# Side-chain swaps in an antibody against a TusA family sulfurtransferase

The target is a sulfurtransferase TusA family protein from the TACK group.

Target sequence: MDIEKLDVRGKMCPLPVAFTKRKLDAMASGQLLEVTGEGELEFDNVQRWVKNQGHEVVEASRSGGEFKVLVKKR

Starting antibody Fv, numbered sequentially along each chain: VH: EVQLVESGGGLVQPGGSLRLSCATSGYSLTNTYMHWMRQAPGKGLEWVAGIIAEDGRTSYADSVKGRFTISVDKSKNTLYLQMNSLRAEDTAVYYCARQDWNFDRDPFTIKEVWGQGTLVTVSS VL: DIQMTQSPSSLSASVGDRVTITCRASQDIDFALNWYQQKPGKAPKLLIYYADNLESGVPSRFSGSGSGTDYTLTISSLQPEDFATYYCQQVDEPPFTFGAGTKVEIK

Predicted structure:
Amino acid sequence: MDIEKLDVRGKMCPLPVAFTKRKLDAMASGQLLEVTGEGELEFDNVQRWVKNQGHEVVEASRSGGEFKVLVKKR
Amino acid sequence: EVQLVESGGGLVQPGGSLRLSCATSGYSLTNTYMHWMRQAPGKGLEWVAGIIAEDGRTSYADSVKGRFTISVDKSKNTLYLQMNSLRAEDTAVYYCARQDWNFDRDPFTIKEVWGQGTLVTVSS
Amino acid sequence: DIQMTQSPSSLSASVGDRVTITCRASQDIDFALNWYQQKPGKAPKLLIYYADNLESGVPSRFSGSGSGTDYTLTISSLQPEDFATYYCQQVDEPPFTFGAGTKVEIK
């Protein structure tokens, strides 16, 4: 399964959430999106918003100030 | 309802200092990005500085880096701009602006409110 | 820094006209663009955030579009209260730079 990618490194709140929404809105149900970004607040807000929308957080990790969130569109 | 009131503007000599205040009423500063913008008389808008109130991360326009410091006192719900080494080109109306976002809504919302401004004049 | 080139610098129009204002960014800003309206002696007012999201209370005759480097504000049918100066602002990365503004005047 191809994984769509979104890079929001360097973007501060609320942009990571806004860009994640725009990307997911263009995707089909069941598709995977990998969101790469920076910042603890940004990481927490992306995950919270994604879950509130009913998508699945398949995997979430942080390393070296960067984060990755793997989202499955509902 | 969020309201913003700027204060601290005035006349100052080149090389001098001023501290601007922006009192914000209403809601807590959670999920809030605060900015200072300015507008020289008869000119366009310029973004000056911003701060994420929750974690204190700041950013500045190149024209003010090293001279201006943005800060927030969460206990007083007040945004500040400390302006040092002022130059004639810093003459402007200074606006504070508050952007609130809410990720718990569907769709999520962004609300931005500006103050009415305070005039800073840098002149001999 | 991201430069924002706004055009035209001014325009004259009549009530009822369709008005289009453009901004071009010096690099891809990925929909991170706001539009503001400012009337003389007043603070700016946010109209549209993130290219095409209408702020609460803004009339539906205002719309935004665009992607990448090119963005457009459209007023579908100009009203007397719409004569003002309009600014775009990229909000992709600091410094969050504004366009030079477009003054919309009565013909």
């Amino acid at each position: 399964m191809d994984i769509e990618k979104l890079d929001v490194r360097g973007k501060m709140c609320p942009l990571p959430v806004a860009f994640t929404k725009r990307k997911l809105d263009a995707m089909a149900s069941g598709q995977l999106l990998e969101v790469t970004g920076e910042g603890e607040l940004e990481f927490d807000n992306v995950q919270r918003w994604v879950k509130n929308q009913g998508h699945e957080v398949v995997e979430a990790s942080r390393s070296g100030g960067e984060f990755k969130v793997l989202v499955k569109k509902r | 309802e969020v309201q913003l009131v700027e204060s601290g503007g005035g006349l100052v000599q080149p090389g001098g200092s001023l501290r601007l205040s922006c009192a914000t009423s209403g809601y807590s500063l959670t999920n809030t990005y605060m900015h200072w913008m300015r507008q020289a008389p008869g000119k366009g808008l310029e973004w000056v500085a911003g701060i994420i109130a929750e974690d204190g991360r700041t950013s500045y326009a190149d024209s003010v880096k090293g001279r201006f410091t943005i800060s927030v006192d969460k206990s007083k719900n007040t945004l500040y701009l400390q302006m040092n080494s002022l130059r004639a080109e810093d003459t402007a109306v200074y606006y504070c602006a508050r952007q609130d976002w809410n990720f718990d809504r569907d769709p999520f919302t962004i609300k931005e409110v500006w103050g009415q401004g305070t005039l800073v004049t840098v002149s001999s | 820094d991201i430069q924002m080139t706004q055009s035209p610098s001014s325009l004259s129009a009549s009530v009822g006209d369709r008005v289009t204002i453009t901004c071009r960014a010096s690099q891809d800003i990925d929909f991170a663009l706001n539009w503001y309206q400012q009337k003389p002696g007043k603070a700016p007012k946010l109209l549209i955030y993130y290219a095409d999201n209408l702020e609460s209370g803004v009339p539906s005759r205002f719309s935004g579009s665009g992607s990448g480097t090119d963005y457009t504000l459209t007023i579908s049918s100009l009203q007397p209260e719409d004569f003002a100066t309009y600014y775009c602002q990229q909000v992709d990365e600091p410094p969050f730079t504004f366009g030079a503004g477009t003054k919309v005047e009565i013909k």

All structures and outcomes here are computed predictions rather than experimental measurements.

## Heavy N31D/W101K and light D30W/F31Y

Heavy N31 grazed target N45 and R48, and heavy W101 lay against C13 and P14. Light D30 and F31 touched target F19 and R22, respectively. The predicted effect of swapping all four was unfavorable for binding.

Heavy K101 and light Y31 kept the old partners, light W30 added target R22, and heavy D31 only brushed L41. Lysine may cover the nonpolar C13/P14 patch poorly, but no swap was isolated.

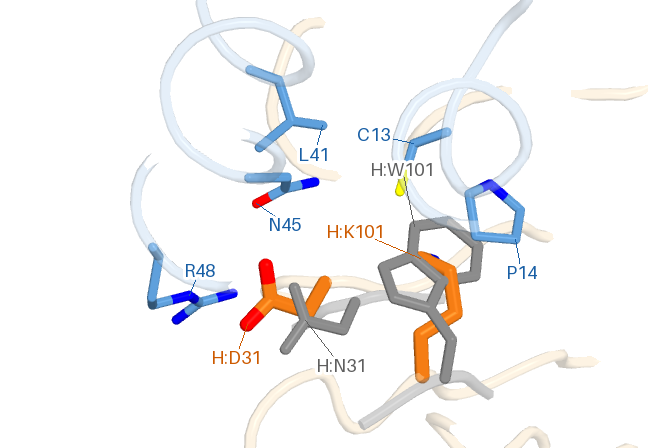
Heavy W101K/N31D near target C13, P14, L41, N45 and R48, with old side chains gray, new ones orange and target residues blue. The close-ups each come from a single predicted structure, whose polar contacts are dashed; the description keeps to bonds found in a majority of the models.

## Heavy I52K and light D30F

Heavy I52, in CDR-H2, rested on target M12, while light D30 touched F19. Modelled engagement of the target fell sharply relative to the starting design.

Heavy K52 left M12 for a salt bridge with target E42, and light F30 stayed on F19. Giving up a greasy contact to put a positive charge near heavy R57 may have been costly, though either swap could be responsible.

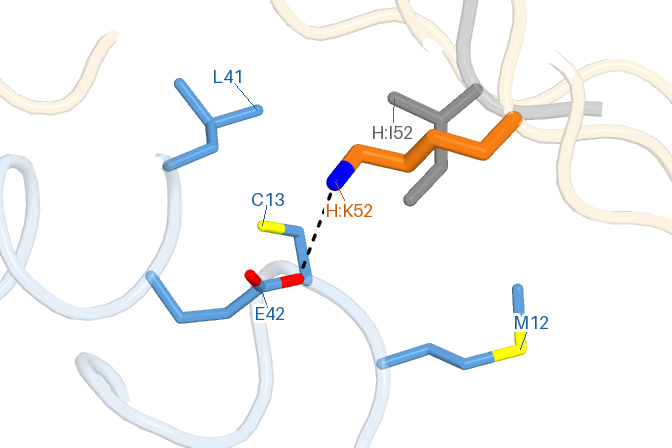
Heavy I52K with target M12, C13, L41 and E42.

## Heavy R105Y/E112L

In CDR-H3, heavy R105 only skimmed target Q53, and heavy E112 had no lasting contact. The pair made no real difference to predicted complex formation.

Neither new side chain settled on the target. Nearby contacts shuffled, with heavy P107 gaining target V17 and A18 while heavy F108 lost K21. Extra hydrophobic surface probably offers little without a partner.

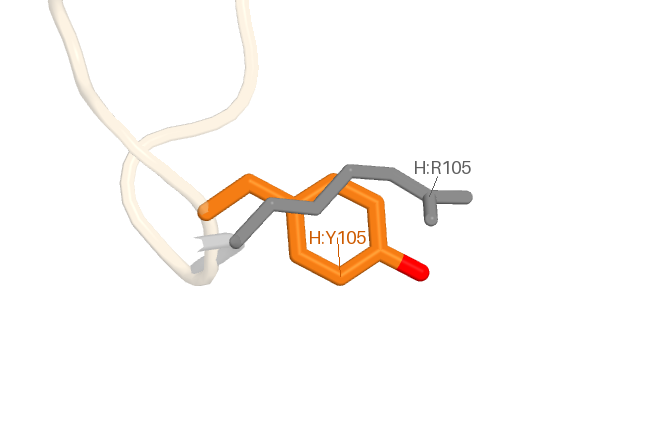
Heavy R105Y, with the old binder overlaid on the new pose and no target residue close enough to draw.

## Heavy R57G

Heavy R57 formed a salt bridge from CDR-H2 to target E42. Predicted binding by the glycine variant trailed that of the starting design, still the current lead.

Glycine made no lasting contact. This lone swap suggests that pairing with E42 was worthwhile, although glycine may also have loosened the loop.

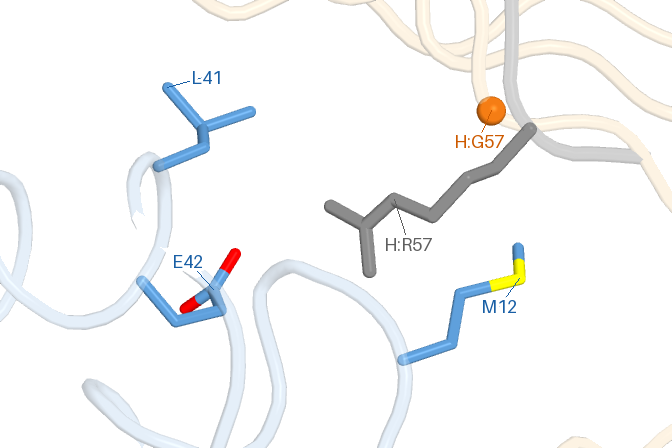
Heavy R57G beside target M12, L41 and E42.

## Heavy F103Y/F108I

Heavy F103 lay against target P14, V17, N45 and W49, and heavy F108 covered V17, A18, K21 and W49. The variant was predicted to bind about as well as the current lead.

Both positions lost W49, and heavy I108 also lost V17. Meanwhile, heavy E54 picked up target L41 and heavy P107 reached K21, which may have compensated.

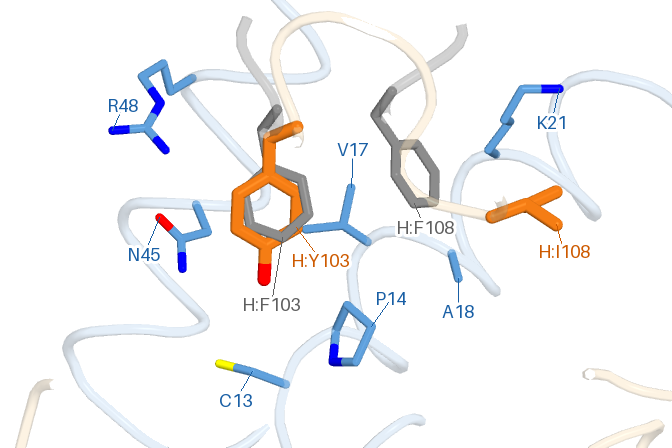
Heavy F103Y/F108I among target C13, P14, V17, A18, K21, N45 and R48.

## Light D30Q

Light D30, in CDR-L1, sat against the ring of target F19. The computed effect of glutamine was favorable for binding, and this variant became the current lead.

Light Q30 kept the same partner, and heavy P107 gained target K21. A longer side chain may lie more comfortably along the ring, but the contacts give no clear explanation.

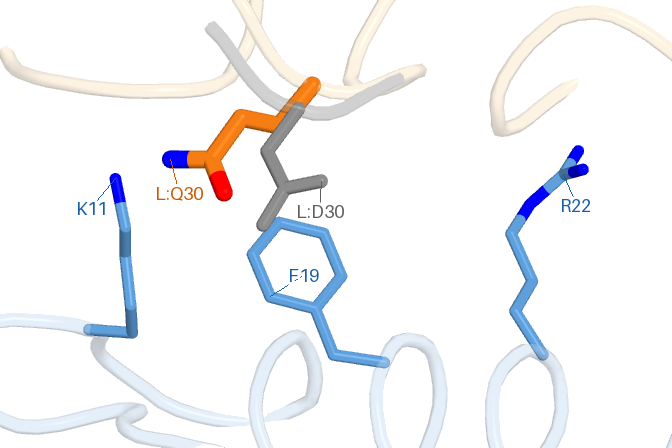
Light D30Q with target K11, F19 and R22.

## Heavy W101F and light Q30E/E55Q/V91I

Heavy W101 covered target C13 and P14, and light Q30 touched F19. Light V91 just reached target L15, while light E55 had no stable partner. Predicted target engagement was comparable to that of the current lead, which stayed in place.

All four positions kept their contact patterns. Heavy N31 and Y33 gained hydrogen bonds to target N45 and the C13 backbone, respectively, while heavy I52 lost M12. These conservative swaps probably preserved much of the fit.

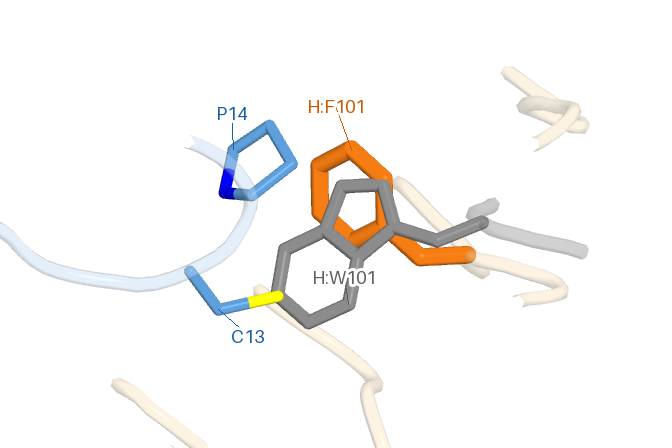
Heavy W101F against target C13 and P14.

## Heavy D55W

Heavy D55, in CDR-H2, made only glancing contact with target L41. Tryptophan there brought a large loss in predicted complex formation.

The new ring did settle on L41, while heavy D106 lost target Q53. Those contacts hardly explain so large a drop. Aspartate may have supported the loop's turn, or the bulky ring may have disturbed the pose.

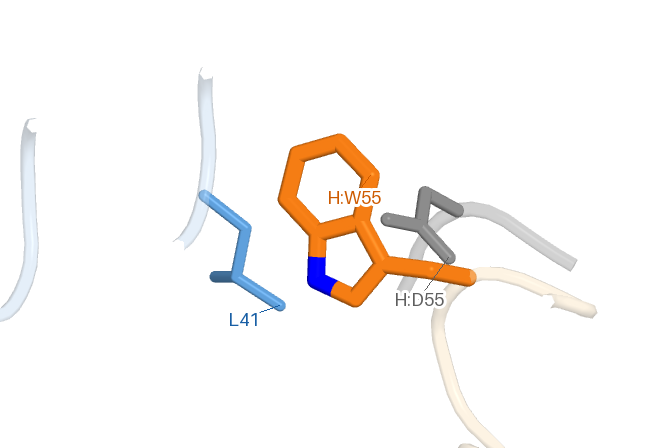
Heavy D55W next to target L41.

## Light A32V/Y50F

In the current lead, light A32 scarcely reached target L15. Light Y50 lay on target P14, L15 and A18, with its backbone hydrogen-bonded to R22. Predicted binding by this variant surpassed that of the current lead, and both swaps were carried forward.

Light V32 nestled against target L15 and F19, and light F50 kept the tyrosine's contacts. Heavy F108 gained target W49, heavy I110 gained P14, and heavy N31 bonded to N45. A fuller side chain and a ring without a hydroxyl plausibly suited this nonpolar helix face, though their shares cannot be separated.

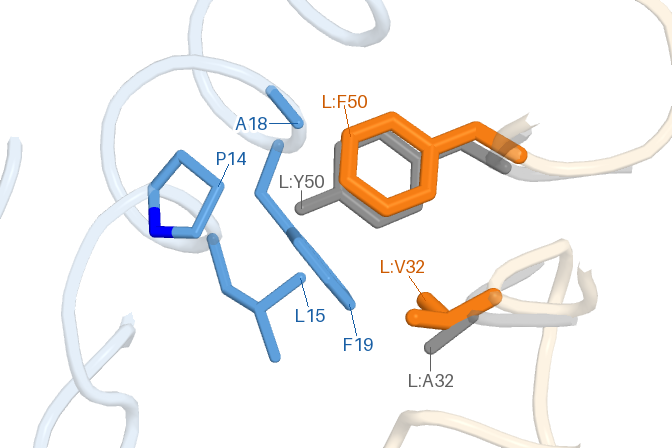
Light Y50F/A32V with target P14, L15, A18 and F19.

## Heavy F103E

Heavy F103 contacted target P14, V17, N45 and W49, and its backbone bonded to N52. The glutamate variant was predicted to bind worse than the current lead.

Heavy E103 kept V17 and hydrogen-bonded to N45, but lost P14, W49 and N52. The heavy R105 backbone also let go of target W49 and Q53. A new hydrogen bond probably could not repay the cost of placing a charge in this partly greasy site.

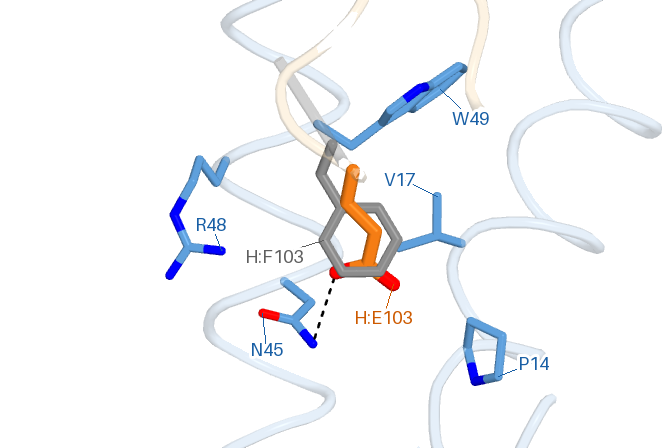
Heavy F103E among target P14, V17, N45, R48 and W49.

## Heavy F103L and light V32P/F50V/D52G

Heavy F103 occupied the site around target V17 and W49. Light V32 touched target L15 and F19, light F50 covered P14, L15 and A18, and light D52 formed a salt bridge with R22. Together, the swaps were strongly unfavorable for predicted binding.

Light P32 kept its partners, but light V50 and G52 lost hold of the target. Heavy L103 retained only V17 and N45, and heavy D104 lost target R48 and N52. Weakening both chains' grip likely explains the drop, with no single swap to blame.

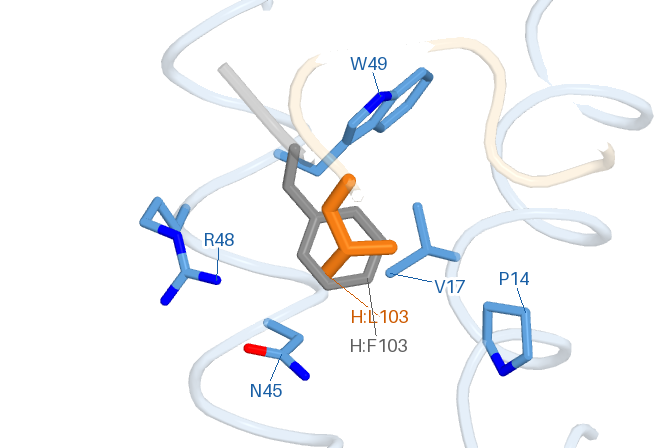
Heavy F103L with target P14, V17, N45, R48 and W49.

## Heavy F103V

Valine replaced the heavy F103 ring that spanned target P14, V17, N45 and W49. Modelled target engagement was similar to that of the current lead, so the swap was not kept.

Heavy V103 lost P14 but held the rest, along with the backbone bond to target N52. Heavy W101 gained a hydrogen bond to N45. Apparently a compact nonpolar side chain could serve here in place of a ring.

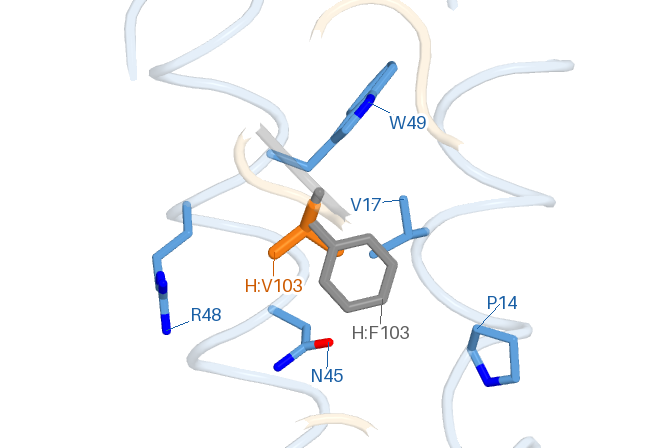
Heavy F103V beside target P14, V17, N45, R48 and W49.

## Heavy W101S/F103K/D106T and light F31W

Heavy W101 covered target C13 and P14, heavy F103 filled the V17/W49 site, and heavy D106 touched Q53. Light F31 lay across target A18, F19 and R22. The result was a loss in computed complex formation.

Heavy S101 kept only P14 and heavy K103 only N45. Heavy T106 hydrogen-bonded to Q53, and light W31 preserved the old contacts. The lost hydrophobic cover is a likely cause, consistent with the glutamate result at heavy 103.

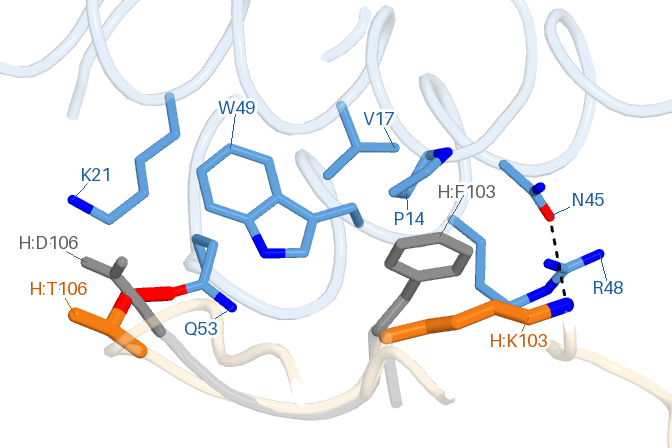
Heavy F103K/D106T with target P14, V17, K21, N45, R48, W49 and Q53.

## Heavy F103V/R105D/P107H and light Q30F

Heavy F103 sat in the V17/W49 site of the target, and the heavy R105 backbone bonded to W49 and Q53. Heavy P107 touched target K21, and light Q30 touched F19. Predicted binding exceeded that of the current lead, and all four swaps were adopted.

Heavy V103 contacted target V17, N45, R48 and W49, heavy D105 kept the Q53 bond, and heavy H107 just brushed Q53. Light F30 lay on target F19, and light P94 gained M12. Since F103V alone had been neutral, the gain probably involved the other swaps, perhaps through ring packing on F19 or a charge better matched to target R48. Light F30 had also appeared in the much poorer heavy I52K variant, so it was no guarantee.

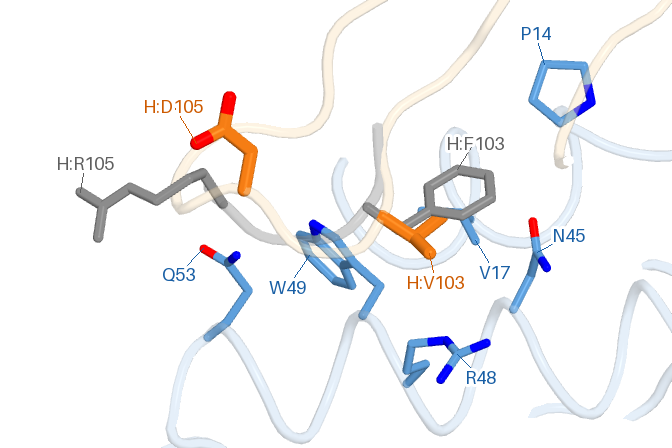
Heavy F103V/R105D among target P14, V17, N45, R48, W49 and Q53.

## Heavy F108Y and light F50V

Heavy F108 covered target P14, V17, A18 and W49, while light F50 rested on L15 and A18. This variant was predicted to bind far worse than the current lead.

Heavy Y108 lost P14 and W49 and picked up K21. Light V50 kept only its backbone bond to target R22, and light F31 lost A18 and F19. Both variants containing light V50 fared very poorly, suggesting that the ring mattered, though neither isolated that swap.

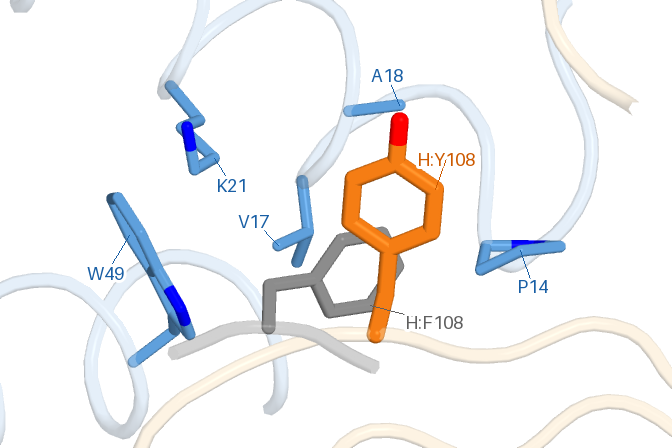
Heavy F108Y with target P14, V17, A18, K21 and W49.

## Heavy T30I

Heavy T30, in CDR-H1, had no persistent contact with the target. Isoleucine was neutral for predicted binding, and the current lead stood.

The new side chain also stayed clear of the target, which probably explains the indifference.

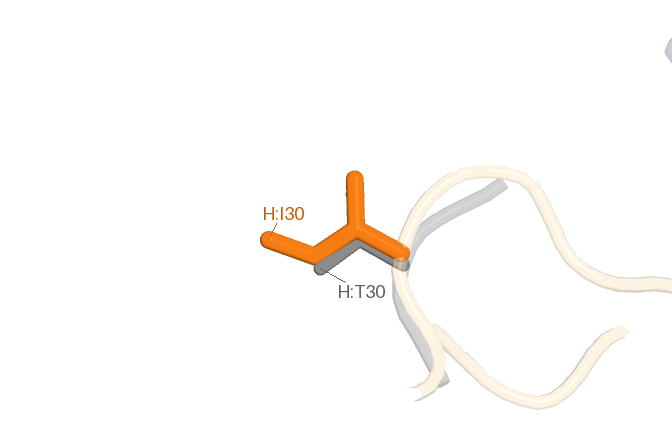
Heavy T30I, with no target residue near enough to draw.

## The final design

The best design carried heavy F103V/R105D/P107H and light D30F/A32V/Y50F. It was predicted to bind far better than the starting antibody, with a confidently modelled interface.

Final sequence: VH: EVQLVESGGGLVQPGGSLRLSCATSGYSLTNTYMHWMRQAPGKGLEWVAGIIAEDGRTSYADSVKGRFTISVDKSKNTLYLQMNSLRAEDTAVYYCARQDWNVDDDHFTIKEVWGQGTLVTVSS VL: DIQMTQSPSSLSASVGDRVTITCRASQDIFFVLNWYQQKPGKAPKLLIYFADNLESGVPSRFSGSGSGTDYTLTISSLQPEDFATYYCQQVDEPPFTFGAGTKVEIK

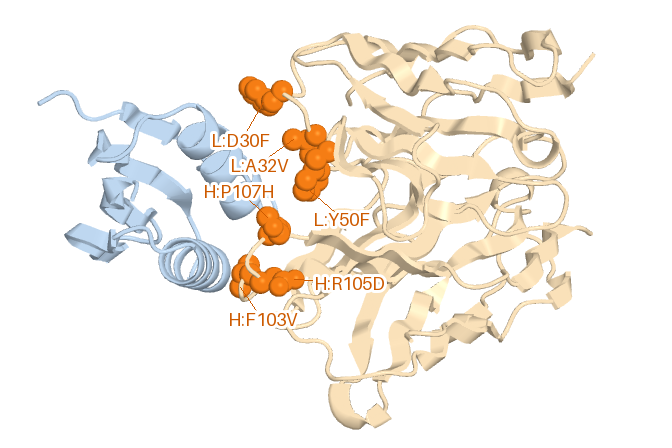
The whole final complex, with the target pale blue, the binder pale orange and side chains that differ from the start as orange spheres.

## What this target wants

The predictions favor nonpolar cover over the target's P14 to F19 stretch and W49. Light F30, F31, V32 and F50 supplied it together with heavy F108 and I110. Heavy 101 suited an aromatic ring over target C13 and P14, while heavy 103 accepted phenylalanine or valine. Heavy Y33, heavy I52 and light P94 covered target M12.

Around that core, the models favor matched charges: heavy R57 with target E42, heavy D104 with R48, light D52 with R22 and light D92 with K11. Only the first pair was tested alone. The CDR-H3 backbone also bonded to target N52 and Q53.

The predictions argue against charge at heavy 103, tryptophan at heavy 55 and removing heavy R57. On evidence from combined swaps only, they also disfavor lysine at heavy 52, lysine or serine at heavy 101, and valine at light 50. Hydrophobic side chains that never reached the target brought no predicted benefit.